The target was glucosamine 6-phosphate N-acetyltransferase from Lichtheimiaceae.

Target sequence: MSTPKYINPEIHPATTKEDKQKCIDVRVKVCTDELKLPIEYQTQNADDAICDHWLATAEEKDGERVPVGTIRLLRLNERVGQLGRLAVLSDARGLQLGKKLVYAMLEGAKAHGFKEVYLEAQSDKRAFYEKFGWVVEEADKETFITAGVPHYKMWMRSIPQEKLI

Starting minibinder sequence: VVEQLEQIFRSQYERQARAYGPSRYKPDPEEEELFEPMLEKLLKEFEELTRGASEEEVEELQRRAFRAMLAFLDALRKLRERRQ

All structures and binding outcomes described here were computed predictions, and none was tested by experiment.

With Q16S+A19G, binding was expected to decrease sharply relative to the starting sequence. In binder helix 1, Q16 had rested against target L76 and hydrogen-bonded to its backbone, while A19 had packed against target Y118. Neither smaller replacement held a stable contact, and the binder shifted on the target. Lost packing and the low helix propensity of glycine may both have contributed. The starting sequence remained the parent sequence.

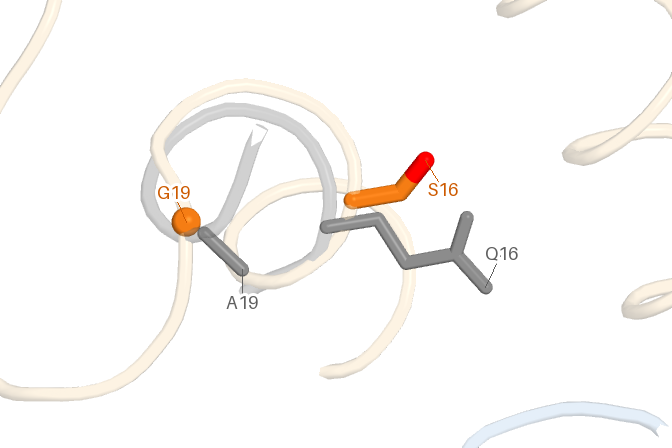
Q16S+A19G, with the old binder laid onto the new pose, old side chains in gray and new ones in orange; target residues, blue in other close-ups, are too distant to appear. Only one of the repeated predictions is pictured each time, with dashes for its possible hydrogen bonds; a bond that most other predictions lack is treated as absent in the text.

Against the target, S11N+A71R was predicted to perform better than the parent sequence. S11 in helix 1 had only grazed target D47, whereas N11 packed against it and formed a hydrogen bond. Position 71 in helix 3 made no lasting contact before or after. The longer reach of the amide toward the carboxylate was therefore the likelier explanation, although it was not tested alone. Both substitutions were carried forward.

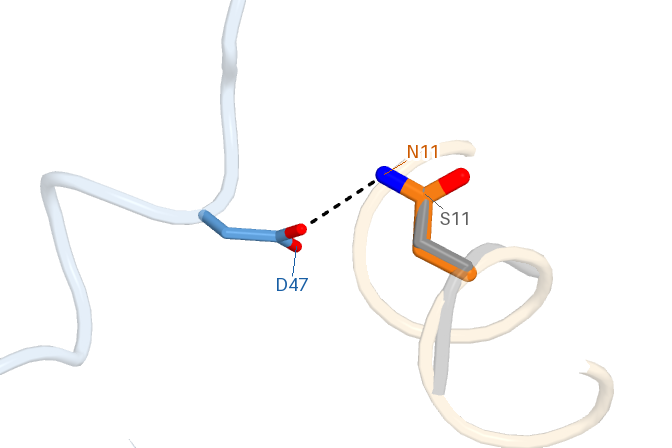
S11N beside target D47.

In the modelled complex, R24L+R67P was an affinity-reducing change and was discarded. Loop residue R24 had lightly touched target E142, and R67 in helix 3 had lain against target R75 despite their like charges. Neither replacement engaged the target. Proline, which lacks a backbone hydrogen-bond donor, may also have strained the helix.

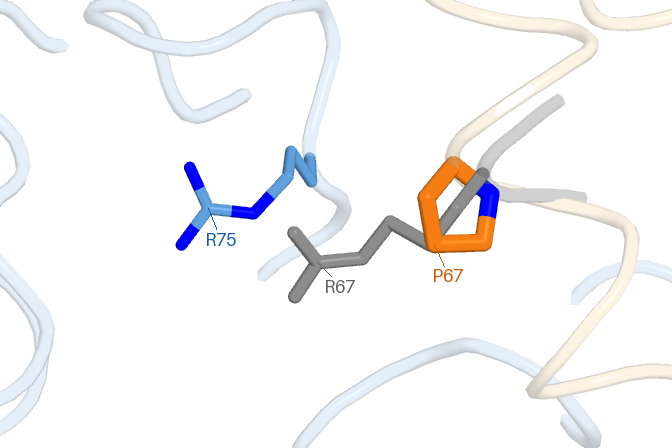
R67P beside target R75.

The predicted binding of I8L+R18Y fell below that of the parent sequence. In helix 1, L8 preserved the contacts with target A46 and I50 and added D47. Y18 kept a backbone hydrogen bond to target K153, but lost the arginine's salt bridge to target E120 and its packing against E120 and F144. This suggested that the site favored a long, cationic side chain over a neutral ring.

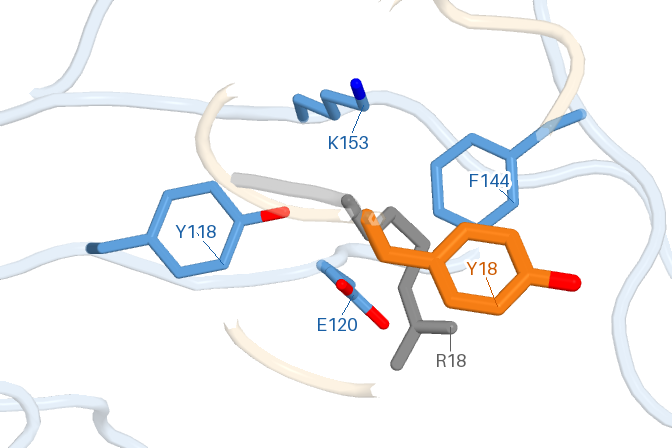
R18Y with target Y118, E120, F144 and K153.

Adding F66L+R67Q was expected to make little difference to binding, and the parent sequence was retained. In helix 3, leucine covered target I50 as phenylalanine had. Q67 gave up the contact with target R75 but also removed a positive charge from its vicinity, effects that may have offset each other.

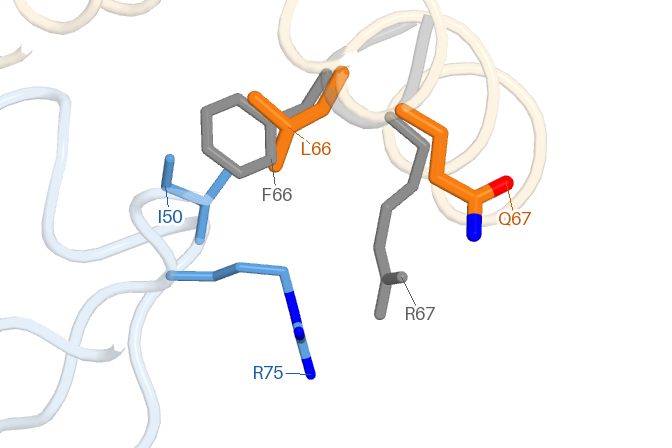
F66L+R67Q with target I50 and R75.

With A19S+F66R, binding was expected to fall far below that of the parent sequence. R66 still lay against target I50, but S19 lost the alanine's packing against target Y118 and instead made a backbone hydrogen bond to target K153. The binder moved, and its Q12 lost hydrogen bonds to the backbone of target R75 and L76. A second displaced pose after replacement of A19 implicated that alanine, although a charge beside the nonpolar I50 could also have been costly.

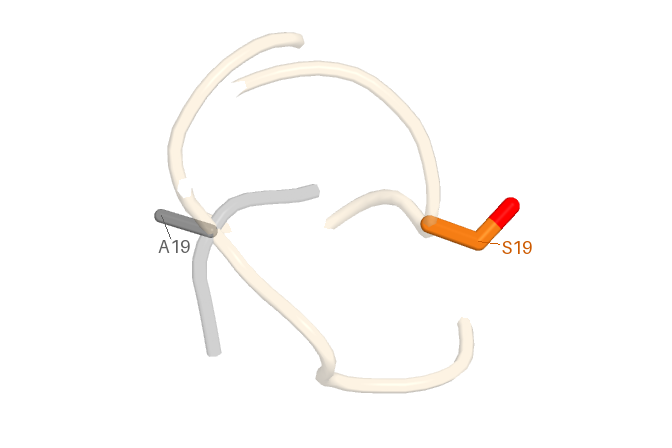
A19S, with the old binder laid onto the new pose and no target residue near enough to draw.

The F66H+L70V design was predicted to perform better against the target than the parent sequence. H66 maintained the contact with target I50, and V70 touched target N77 in addition to R75, which leucine had already reached. The shorter, branched valine may have let helix 3 settle more closely against this target strand, but the two contributions were not separated. Both substitutions entered the parent sequence.

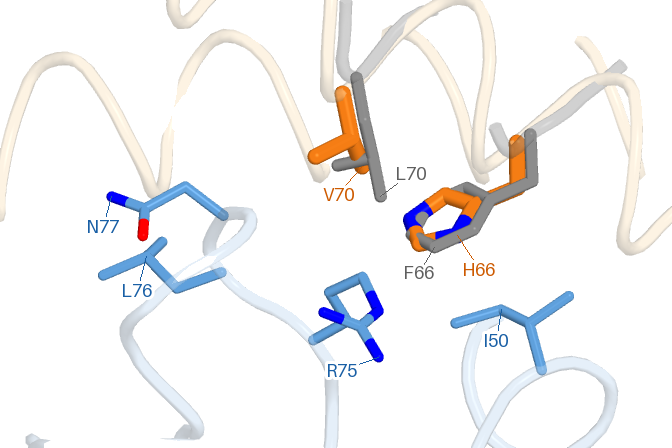
F66H+L70V with target I50, R75, L76 and N77.

For the binder in complex with the target, N11M+A19K was computed to be a strongly affinity-reducing change. Methionine could not reproduce the hydrogen bond to target D47 and merely brushed N45, A46 and D47. K19 lost the contact with target Y118, and the neighboring binder R18 no longer packed against target E120 and F144. Lysine was plausibly too large for the space alanine had occupied, compounding the loss at position 11.

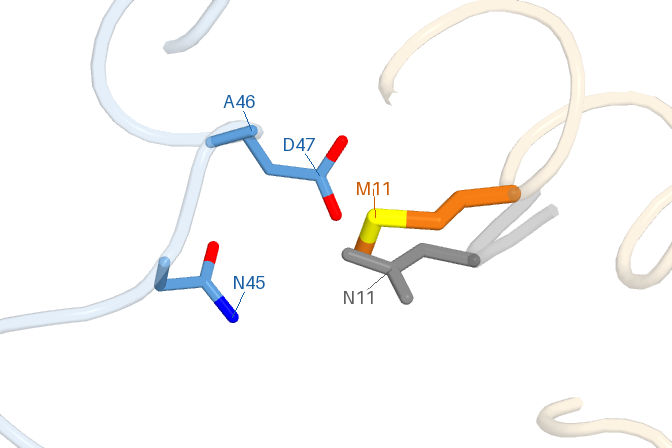
N11M with target N45, A46 and D47.

The predicted binding of Y20F+H66Y paralleled that of the parent sequence, which was kept. At the end of helix 1, F20 still packed against target L76 and W155 but, lacking the hydroxyl, lost the hydrogen bond to target N77. Y66 stayed on target I50 and bonded to the backbone of target R75, while binder Q12 lost its own bond to that backbone. The polar gains and losses appeared to balance.

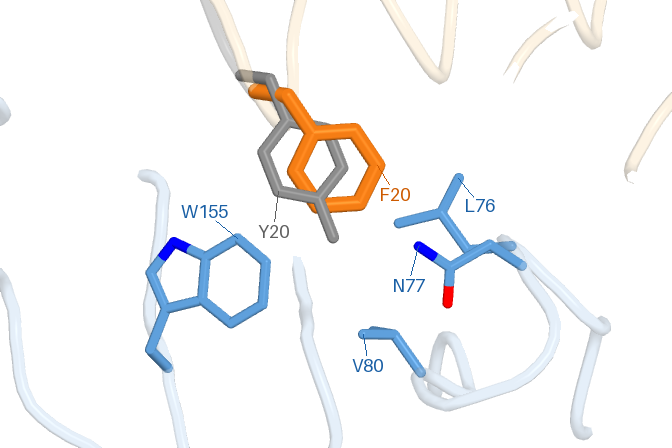
Y20F with target L76, N77, V80 and W155.

Introducing E59L+H66V was expected to leave binding essentially unchanged, and neither substitution was kept. E59 in helix 3 had made only marginal contact with target K17, so little was lost when leucine made none. V66 packed against target I50 as histidine had, suggesting that this contact did not require a ring.

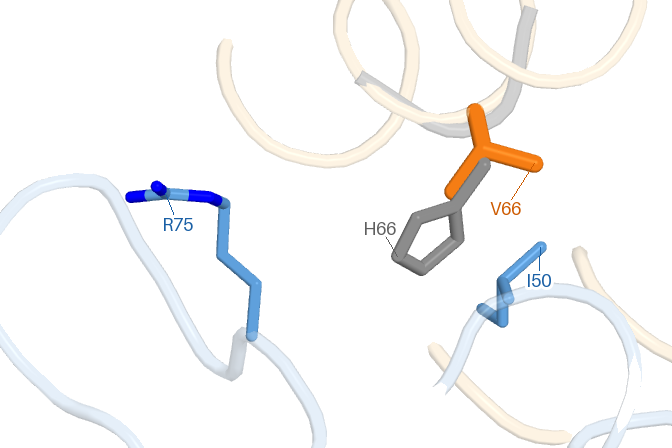
H66V with target I50 and R75.

With I8V+R67Y, binding was expected to stay level with the parent sequence. The smaller V8 still reached target A46 and I50. Y67 lay against target R75 without the charge repulsion, and both touched and hydrogen-bonded to target E78. These apparently favorable contacts did not explain the lack of improvement, and the pair was not adopted.

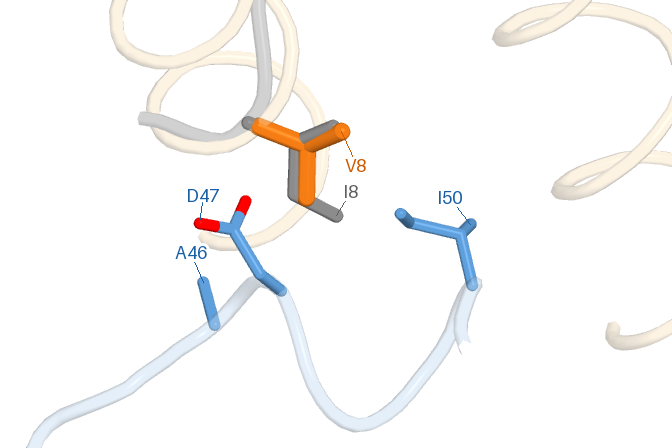
I8V with target A46, D47 and I50.

Against the target, Q12R+R63N was predicted to perform worse than the parent sequence. Q12 in helix 1 had hydrogen-bonded to the backbone of both target R75 and L76, whereas arginine bonded only to R75. A glutamine amide can both donate and accept hydrogen bonds, which may suit an exposed strand better than a side chain that only donates. In helix 3, N63 lost slight contacts with target A49 and I50, and the salt bridge from binder E55 to target K17 also disappeared.

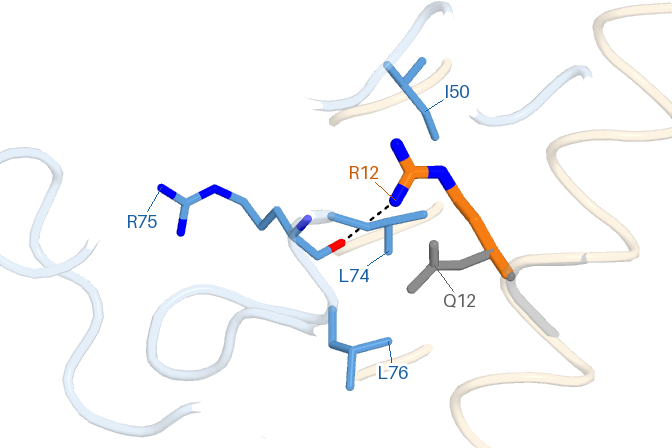
Q12R with target I50, L74, R75 and L76.

In the modelled complex, Q4V+D74H reduced affinity. V4 in helix 1 touched target A46 as glutamine had, but H74 in helix 3 lost the aspartate's contact with target N77. That loss was the more evident cause, since a short carboxylate is a natural partner for an asparagine amide, though an effect of Q4V could not be excluded.

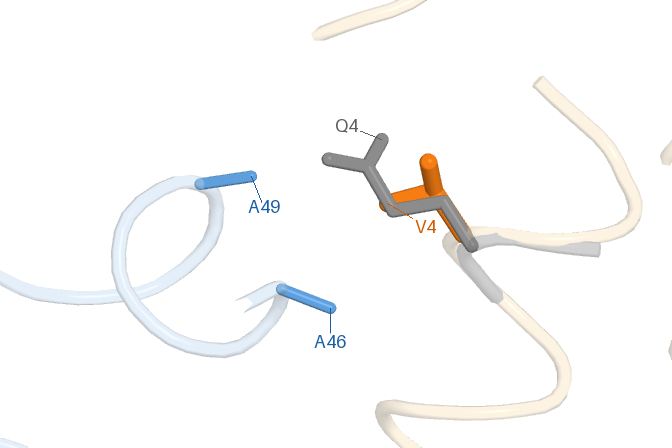
Q4V with target A46 and A49.

In predicted binding, R15N+Q16V outperformed the parent sequence, and both helix 1 substitutions were carried forward. R15 had formed a salt bridge with target D47 and packed against target L74 and L76, whereas N15 only skimmed these residues and Q82. Position 16 had minimal contact with target L76 before and after. The contacts did not account for the improvement.

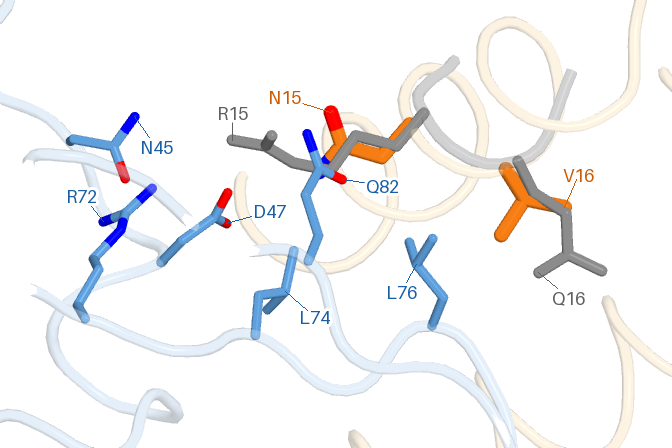
R15N+Q16V with target N45, D47, R72, L74, L76 and Q82.

Adding I8F+D74K was expected to make binding much weaker. F8 still contacted target A46 and I50, but nearby binder N11 lost its hydrogen bond and packing with target D47, perhaps because the bulky ring crowded this part of the interface. K74 lost both the packing and the hydrogen bond that aspartate had made with target N77 in the parent sequence. Either disruption could have contributed.

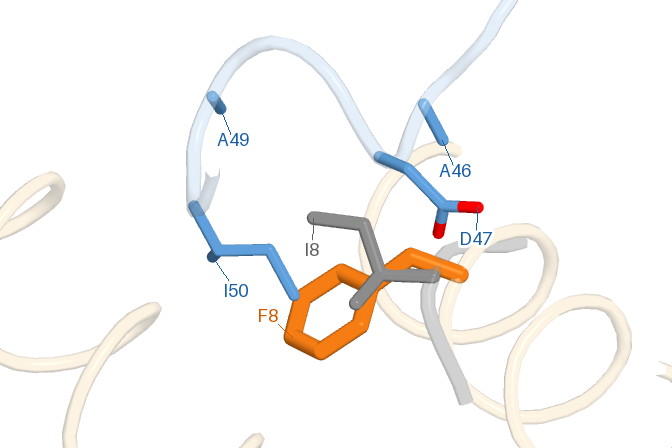
I8F with target A46, D47, A49 and I50.

With I8V+E55D, binding was expected to remain about level with the parent sequence, which was left in place. Valine again preserved the contacts with target A46 and I50, and D55 in helix 3 maintained the salt bridge to target K17. Both sites apparently tolerated a shorter side chain of the same chemistry.

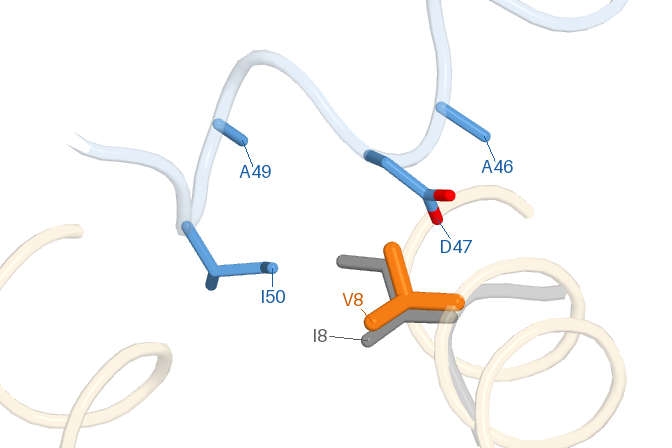
I8V beside target A46, D47, A49 and I50.

The best design overall was S11N+R15N+Q16V+F66H+L70V+A71R. It was predicted to bind far better than the starting sequence, and its interface was modelled with confidence.

Final sequence: VVEQLEQIFRNQYENVARAYGPSRYKPDPEEEELFEPMLEKLLKEFEELTRGASEEEVEELQRRAHRAMVRFLDALRKLRERRQ

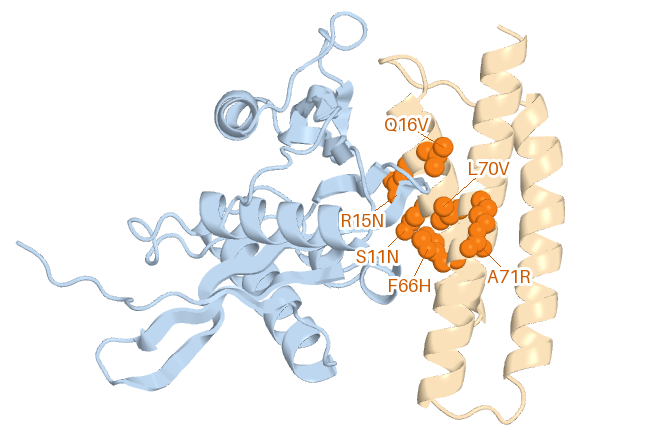
The final complex, with the target in pale blue, the binder in pale orange and side chains that differ from the start as orange spheres.

Taken together, the predictions favored a binder whose helix 1 combined compact nonpolar residues with well-placed polar groups. These were isoleucine or valine at position 8 against target A46 and I50, asparagine at 11 for target D47, glutamine at 12 for the backbone of target R75 and L76, and arginine at 18 for target E120 and F144. Alanine at 19 against target Y118 appeared especially important, since every design that replaced it fared far worse, although each carried a second substitution. Tyrosine or phenylalanine at 20 suited target W155, and asparagine at 15 with valine at 16 was preferred despite sparse contacts.

In helix 3, the predictions favored histidine at 66 together with valine at 70, and aspartate at 74 beside target N77. Several uncharged side chains at 66 could cover target I50, and position 67 was similarly permissive. In the final model, binder E55 and E59 paired with target K17, and binder R67 and R71 with target E78, though the value of these salt bridges was not isolated. With the caution that all substitutions were made in pairs, the predictions argued against replacing binder N11, Q12, R18, A19 or D74, placing a bulky ring at position 8, or introducing proline into helix 3.